Side-chain swaps in a nanobody designed against 4-hydroxy-2-oxohexanoate aldolase

Target, the Actinomycetes aldolase (possibly a single domain of it): MADAGCQCVYVVDSAGALLPDDTRARVAALVAELGQDAQTGLHGHQNLCLGVANSLVAYQEGARQIDGTLCALGAGAGNSPTEVLAAVFAKMGVRTGLHVPALLDAAAEVALPFIPRLPWAERNAIVQGYAGVYSSFLRHAERAEERYGVPAHEILREVGAAGYVGGQEDMIIDIAVRLSSYEGSKLRLS

Starting nanobody: QWQLVESGGGLVQAGGSLRLSCTASGFTFALYDMGWYRQTAGNEREWVAFIISETNTNYADSVEGRFTISRDNAKNTVYLQMNSLKPEDTAVYYCAAISVTRSPDGEIDYWGQGTPVTVSS

Predicted complex (target, then binder):
């Protein structure tokens, strides 16, 4: 019998790029792999607004732990919002142990006052999901935009087209310089 | 112990075709996204193609329309069908695996040893 702290393995959609059929296949494979040794979870992102839908599909395929944050707090367009997940599962007749009105109060009264900017599917988040760009590149692309004056969404599109993965964030500098179109002159400010 | 073993490389005339294979063992293949990369001497590895599923694939601009990535989970194998080969496709080709259960950074978990491809003009 596994310890409670080691009993769940998650499918992680770090780029927010999975379509529901992709999620279904991944969760089914992980459930089959784990058997009775551990539960399957899903960690979804809202970059293409599919975090909640993928969570529903994951449950249908056997996932029994679903990650969420109040007010979708998280990188990009955010994690799946817990208060929405609870409402969706309640409509499905799934017992979660969550009380939807209490979660709505917690989102509005406890979480929201401490969130300076709510996550949403802004241009950079959509490009991240569309191009399959891992979350670490978003922060680096935003810094390069500030330094080189090139829109972050163009940098992220090039990262996706090049297929860069975690550990290759330095490639963003090369992309930003190339896209800046300043031949022979550079905007290098301290 | 995990392994990724590439095969199918070799010498081919420009305009010809090759099919690369990469067979996995020691991990559950269906739980990994797969990719192909290539490298010429003195240069950084360059992404070629990436496959999540049969309906979710991506290609570098330089190979789109000529190369096709596919996978067969029953054989633990990912393929790269390379058609209309050009001398600039000459490189060592590597397969790569990224776990779908990894933390959000998306780093490559496993690299193959590489298979050389030479396209003569």
């Amino acid at each position: 019998m596994a310890d409670a702290g080691c009993q769940c393995v998650y499918v992680v959609d770090s780029a927010g790029a999975l379509l529901p059929d992709d999620t279904r296949a991944r969760v089914a494979a992980l459930v089959a792999e784990l058997g009775q040794d551990a539960q399957t979870g899903l960690h979804g992102h809202q970059n293409l607004c599919l975090g909640v839908a993928n969570s529903l599909v994951a449950y249908q395929e056997g996932a029994r732990q679903i990650d969420g944050t109040l007010c979708a707090l998280g990188a990009g367009a955010g994690n799946s919002p817990t208060e929405v997940l609870a409402a969706v599962f309640a409509k499905m007749g799934v017992r979660t142990g969550l009380h939807v009105p209490a979660l709505l109060d917690a989102a509005a009264e406890v979480a929201l006052p401490f969130i300076p900017r709510l996550p949403w599917a802004e241009r950079n988040a959509i490009v991240q999901g569309y191009a399959g760009v891992y979350s670490s590149f978003l922060r680096h692309a935003e810094r390069a935009e500030e330094r080189y004056g090139v829109p972050a969404h163009e940098i992220l599109r090039e990262v996706g087209a090049a297929g860069y993965v975690g550990g290759q964030e330095d490639m963003i500098i090369d992309i930003a310089v190339r896209l800046s179109s300043y031949e022979g002159s550079k905007l290098r400010l301290s | 112990q995990w392994q990724l073993v590439e095969s199918g490389g070799g010498l081919v005339q420009a305009g010809g075709s090759l099919r690369l294979s990469c067979t996995a063992s020691g991990f559950t293949f269906a739980l990994y996204d797969m990719g192909w990369y290539r490298q010429t001497a003195g240069n950084e590895r360059e992404w070629v193609a990436f496959i999540i599923s049969e309906t979710n694939t991506n290609y570098a601009d330089s190979v789109e329309g000529r190369f096709t990535i596919s996978r067969d989970n029953a054989k633990n194998t990912v393929y790269l069908q390379m058609n209309s080969l050009k001398p600039e496709d000459t490189a060592v080709y590597y397969c790569a695996a990224i776990s779908v259960t990894r933390s959000p950074d998306g780093e490559i978990d496993y690299w193959g040893q590489g298979t050389p491809v030479t396209v003569s003009s």

The site spans a helical face of the target (Asp22, Arg26, Ala29, Leu30, Glu33), a strand (Val9 to Val12) and loops around Ser14, Tyr134 and Gly166. All structures here are models, and computation, not experiment, decides whether a swap helps, harms or makes no difference.

Numbering runs sequentially along each chain rather than by an antibody scheme. Swaps are always in the nanobody, and each variant is compared with its parent sequence, the best design up to that point.

1. What happens on changing threonine 28 to serine and threonine 101 to serine? Thr28, in CDR1, hydrogen-bonds to target Glu33, while Thr101, in CDR3, rests against target Val9 and Leu30. Result: Predicted affinity decreases, and the parent sequence stays. No reliable binding position emerges. Serine keeps the hydroxyl but lacks the methyl group, which may matter beside nonpolar residues.

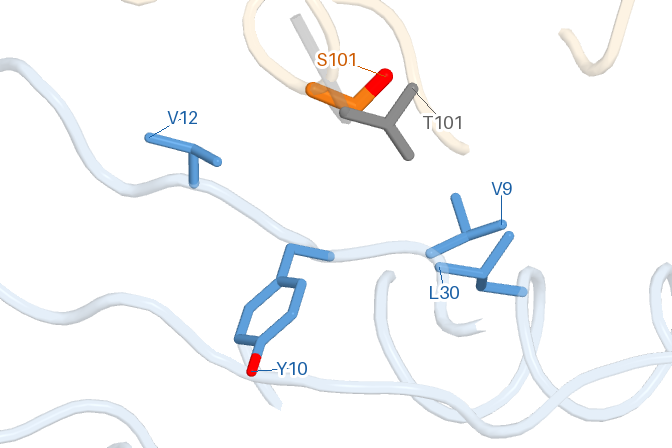
Threonine 101 to serine near target Val9 and Leu30, with the old side chain gray, the new one orange and target residues blue. Throughout, dashed lines are the polar contacts of just the one model drawn; some don't hold up in repeat predictions, and the text doesn't count them.

2. What about leucine 31 to alanine, proline 104 to serine and glutamate 107 to aspartate? Leu31, in CDR1, lies against target Ala29, Leu30 and Glu33. In CDR3, Pro104 touches target Ser14 and hydrogen-bonds to it through the backbone, and Glu107 meets target Gly166. Result: The calculation strongly disfavors this variant, and it is dropped. Its placement is uncertain, but lost hydrophobic bulk and a looser loop are plausible causes.

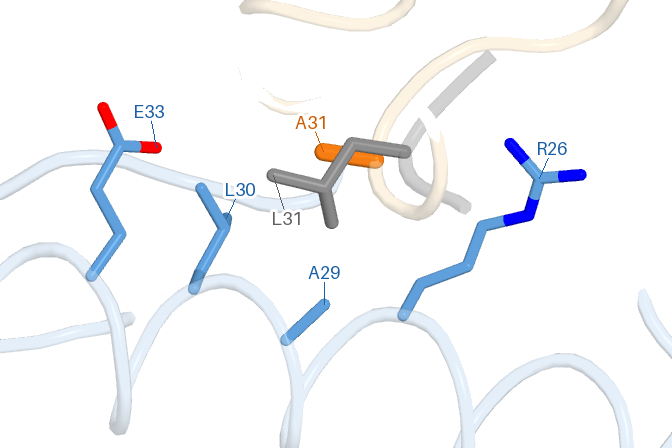
Leucine 31 to alanine beside target Ala29, Leu30 and Glu33.

3. How do leucine 31 to serine, aspartate 33 to arginine and glycine 106 to lysine fare? Leu31 covers the target helix, Asp33 (CDR1) forms a salt bridge with target Arg26, and Gly106 (CDR3) grazes target Tyr134, Val165 and Gly166. Result: Predicted binding is greatly reduced, so the parent stands. The model settles on no arrangement. An arginine facing target Arg26 probably turns attraction into repulsion.

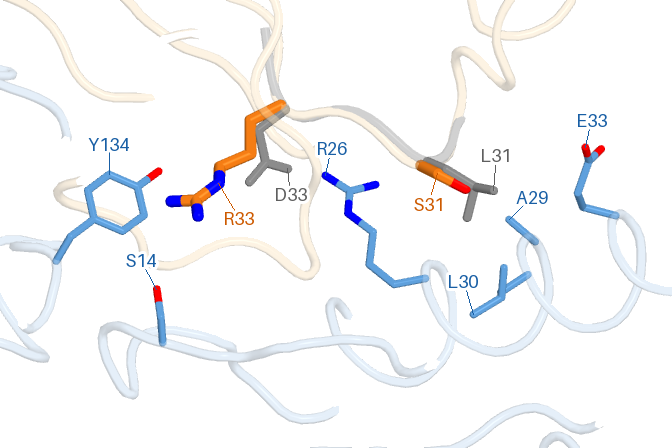
Leucine 31 to serine and aspartate 33 to arginine, overlaid on the parent's pose near target Arg26 and Leu30.

4. What if those same sites take leucine 31 to methionine, aspartate 33 to arginine and glycine 106 to isoleucine? Result: This set is computed to be highly unfavorable and is discarded, with no dependable pose. Methionine remains hydrophobic, so suspicion falls on the charge reversal or the loss of glycine, though neither is isolated.

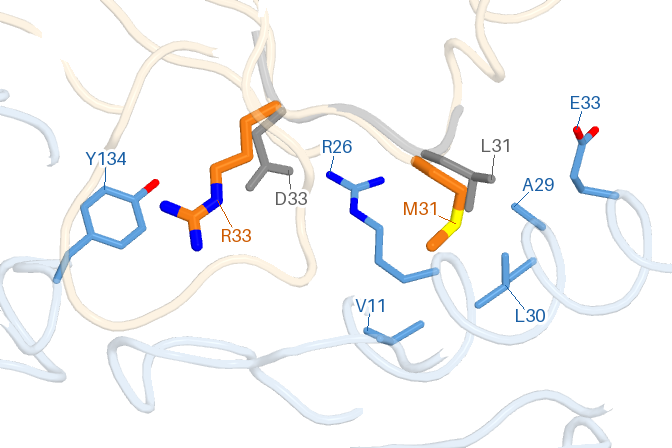
Leucine 31 to methionine and aspartate 33 to arginine, overlaid on the parent's pose near target Arg26 and Glu33.

5. What follows from aspartate 105 to isoleucine and glutamate 107 to histidine? In CDR3, Asp105 only brushes target Tyr134, Ser136 and Gly166, and Glu107 leans on that glycine. Result: Predicted binding is essentially unchanged, and the parent is kept. Ile105 contacts target Val12, while His107 and the Gly106 backbone hydrogen-bond to the backbone of target Gly166. Thr101 loses target Leu30, perhaps offsetting these gains. Neither negative charge appears essential.

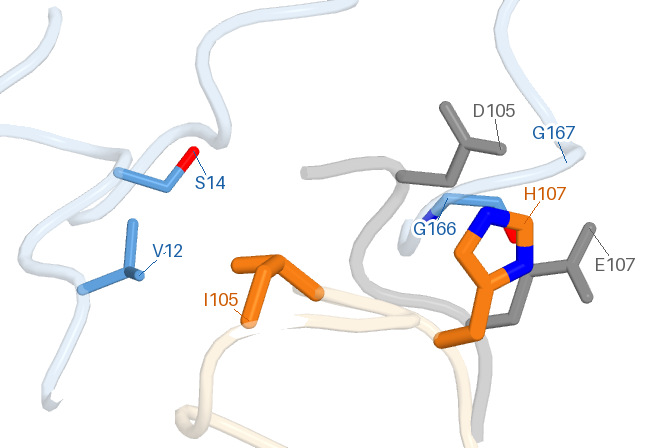
Aspartate 105 to isoleucine and glutamate 107 to histidine near target Val12 and Gly166, with the parent overlaid on the new pose.

6. How does the design respond to asparagine 56 to valine, proline 104 to phenylalanine and aspartate 105 to arginine? Asn56, in CDR2, hydrogen-bonds to target Asp22, Pro104 sits on target Ser14, and Asp105 makes only glancing contact. Result: The modelled interface improves, and this variant becomes the parent sequence. The nanobody shifts, placing Phe104 against target Ala17 and Gly132, and Ser103 against target Tyr134. Arg105 hydrogen-bonds to the backbone of target Gly160 and pairs backbone to backbone with target Gly166. Val56 merely touches target Asp22. Ile52 leaves target Leu18, and Ser53 and Val100 lose their hydrogen bonds to target Asp22 and Val12, respectively. The aromatic ring and new CDR3 bonds probably outweigh these losses together.

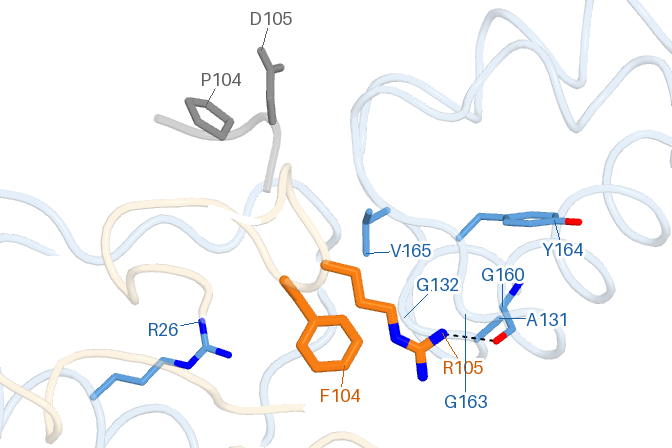
Proline 104 to phenylalanine and aspartate 105 to arginine near target Gly132 and Gly160, with the parent overlaid on the new pose.

7. What do alanine 30 to aspartate and valine 56 to lysine do? Ala30, in CDR1, just reaches target Ala29, and Val56 rests on target Asp22. Result: Predicted affinity decreases sharply, and neither swap is kept. Lysine might be expected to pair with that aspartate, but no trustworthy complex forms, leaving the cause unclear.

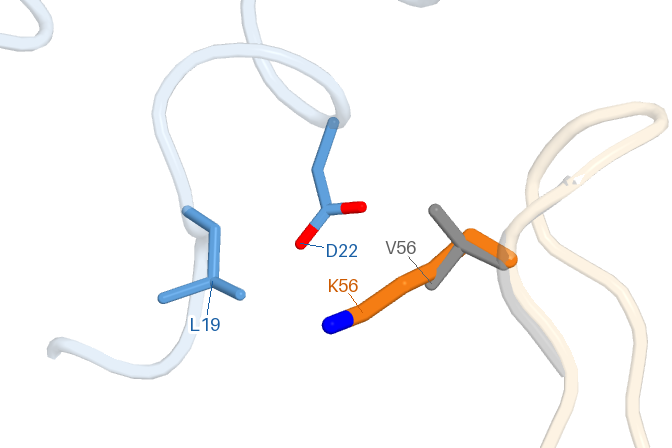
Valine 56 to lysine, overlaid on the parent's pose near target Leu19 and Asp22.

8. What is the effect of threonine 101 to isoleucine and glutamate 107 to serine? Thr101 contacts target Val9 and Leu30, and Glu107 contacts target Gly166. Result: The pair is disfavored by the calculation and set aside. Ile101 keeps target Val9 but trades Leu30 for Met1, Ser107 scarcely reaches target Gly166, and Phe104 loses target Ala17. Isoleucine may be too large for its niche, or serine too short.

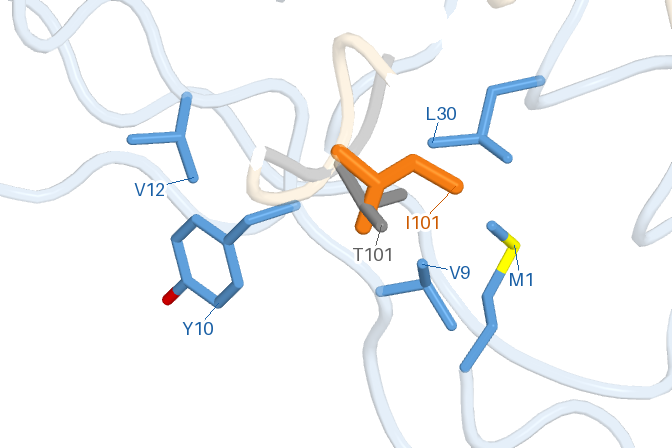
Threonine 101 to isoleucine among target Met1, Val9 and Leu30.

9. How do valine 56 to asparagine and valine 100 to isoleucine compare with the parent? Val56 touches target Asp22, and Val100, in CDR3, lies against target Arg26. Result: Predicted affinity increases greatly, making this the parent sequence. The restored Asn56 hydrogen-bonds to target Asp22, and Ile100 stays on target Arg26. Framework Trp47 gains contact with target Ala161, while Arg105 loses its bond to target Gly160. An amide likely suits the carboxylate, and isoleucine may better cover the arginine's hydrocarbon stem, but their contributions cannot be separated.

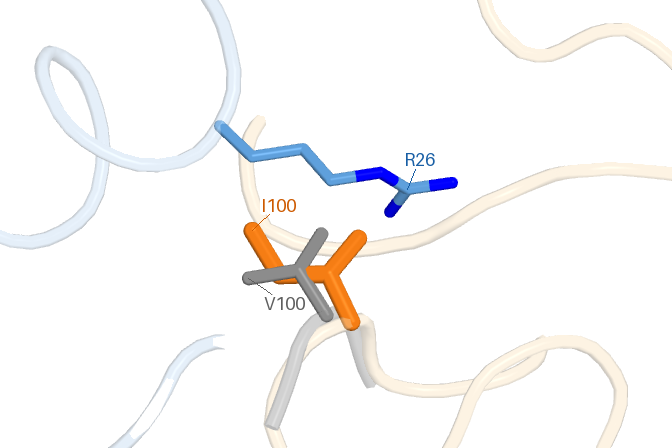
Valine 100 to isoleucine beside target Arg26.

10. What comes of threonine 101 to tryptophan and glycine 106 to tryptophan? Thr101 adjoins target Val9 and Leu30, and Gly106 skims target Tyr134, Val165 and Gly166. Result: The swaps are computed to be very unfavorable, and the parent remains. The nanobody finds no clear seat, possibly because the large rings lack room.

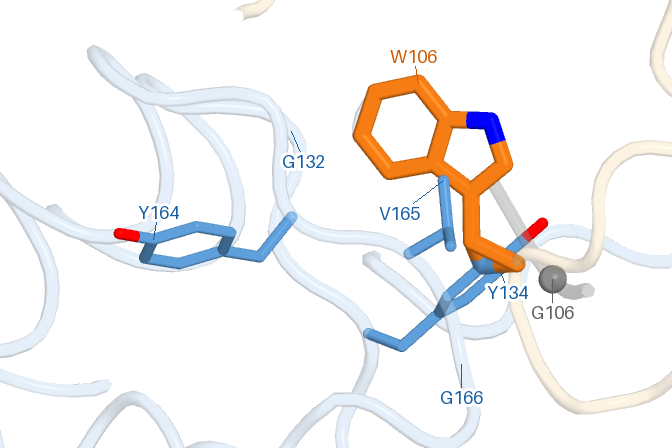
Glycine 106 to tryptophan near target Tyr134, Val165 and Gly166.

11. What about serine 53 to arginine, asparagine 56 to lysine and isoleucine 108 to tyrosine? In this parent, CDR2 residues Ser53 and Asn56 hydrogen-bond to target Asp22, and Ile108 (CDR3) meets target Val165. Result: Predicted binding is much reduced, and the variant is dropped. Its geometry is unresolved. As in variant 7, long cationic side chains may fit poorly near target Asp22 despite their complementary charge.

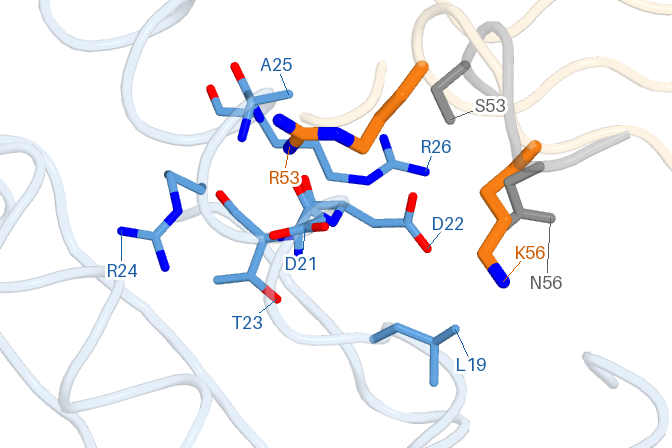
Serine 53 to arginine and asparagine 56 to lysine, overlaid on the parent's pose around target Asp22.

12. How do phenylalanine 50 to asparagine, arginine 105 to serine and glycine 106 to arginine behave? Phe50, in CDR2, covers target Gly163 and Val165. Arg105 shares a backbone hydrogen bond with target Gly166, which Gly106 lightly touches. Result: The modelled interface deteriorates badly, so the parent is retained. Ser105 keeps that bond and adds another to the backbone of target Gly132, and Arg106 meets target Tyr134. However, Asn50 has no lasting contact, and Glu107 and Ile108 lose target Gly166 and Val165. Uncovering this target loop probably costs more than the new contacts supply.

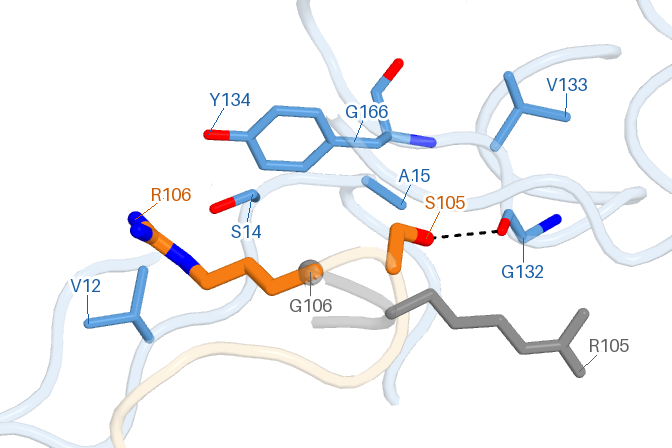
Arginine 105 to serine and glycine 106 to arginine near target Gly132, Tyr134 and Gly166.

13. What happens with isoleucine 100 to tyrosine, serine 103 to glycine and arginine 105 to glycine? These CDR3 residues engage target Arg26, Tyr134 and Gly166, respectively. Result: Predicted affinity decreases steeply, and nothing carries forward. No convincing placement is found. Tyrosine may crowd the interface, and the glycines may make the loop too flexible.

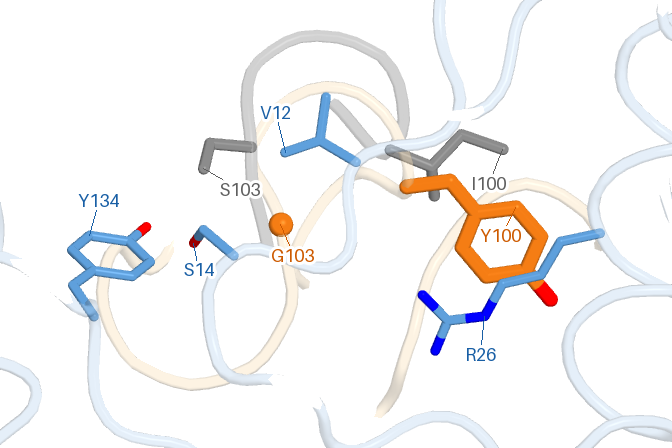
Isoleucine 100 to tyrosine and serine 103 to glycine near target Arg26 and Tyr134.

14. What do arginine 102 to tyrosine and arginine 105 to alanine change? Arg102, in CDR3, grazes target Val12, and Arg105 holds target Gly166 through the backbone. Result: The calculation heavily disfavors the pair, leaving the parent in place. Both contacts survive, but the nanobody moves. Ile52 gains target Leu18, and Asn56 and Ile100 hydrogen-bond to the target backbone at Ala17 and Val12. Meanwhile Phe50, Ser103 and Phe104 lose target Val165, Tyr134 and Ala17, respectively. Either arginine may help position the loop indirectly.

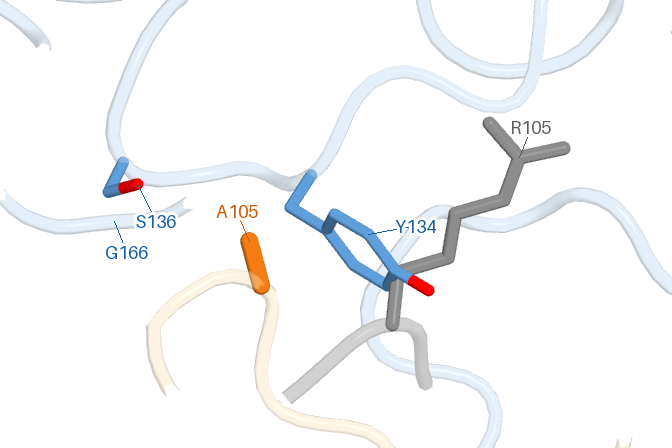
Arginine 105 to alanine near target Tyr134 and Gly166, with the parent overlaid on the new pose.

15. How do isoleucine 100 to proline, serine 103 to glycine and glutamate 107 to aspartate fare? Ile100 contacts target Arg26, Ser103 target Tyr134, and Glu107 target Gly166 and Gly167. Result: Predicted binding is severely reduced, and the parent stays. The new residues make only faint contact. Arg105 regains its bond to target Gly160, but Phe50 loses target Val165 and Thr101 loses target Val9 and Leu30. The smaller side chains probably leave CDR3 poorly seated.

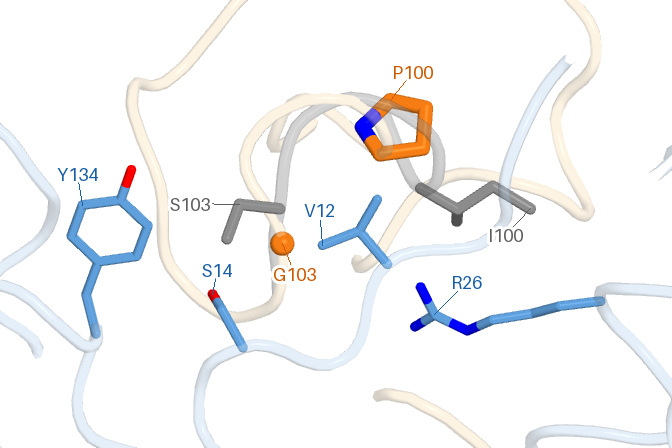
Isoleucine 100 to proline and serine 103 to glycine near target Val12, Arg26 and Tyr134.

Variant 9 ranks highest overall, with predicted binding far above the start and a moderately confident modelled interface. Its net changes are valine 100 to isoleucine, proline 104 to phenylalanine and aspartate 105 to arginine.

Final nanobody: QWQLVESGGGLVQAGGSLRLSCTASGFTFALYDMGWYRQTAGNEREWVAFIISETNTNYADSVEGRFTISRDNAKNTVYLQMNSLKPEDTAVYYCAAISITRSFRGEIDYWGQGTPVTVSS

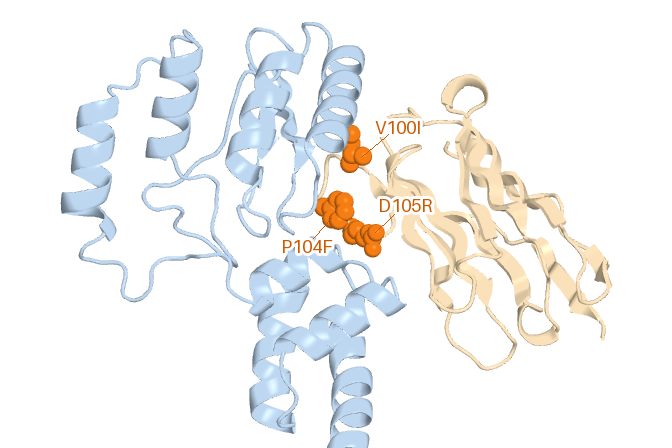
The whole final complex, with the target pale blue, the nanobody pale orange and side chains that differ from the start as orange spheres.

Along the target helix, the predictions favor short polar Ser53 and Asn56 at target Asp22, acidic Asp33 and aliphatic Ile100 at target Arg26, and hydrogen-bonding Thr28 with hydrophobic Leu31 near target Glu33. Compact Thr101 suits target Val9 and Leu30. Across target Ala161 to Val165, they favor nonpolar cover from Trp47, Phe50 and Ile108, with framework Tyr37 hydrogen-bonding to the backbone of target Gly163. In CDR3, they favor Ser103 against target Tyr134, aromatic Phe104 against target Ala17, Leu18 and Gly132, and Arg105 and Glu107 beside target Gly166.

Every variant combines swaps, so cautions about single positions are inferences. The predictions favor avoiding positive charge at nanobody positions 33, 53 and 56, large rings at 100 and 101, bulk in place of Gly106, and shorter side chains at 31, 50, 103 and 107.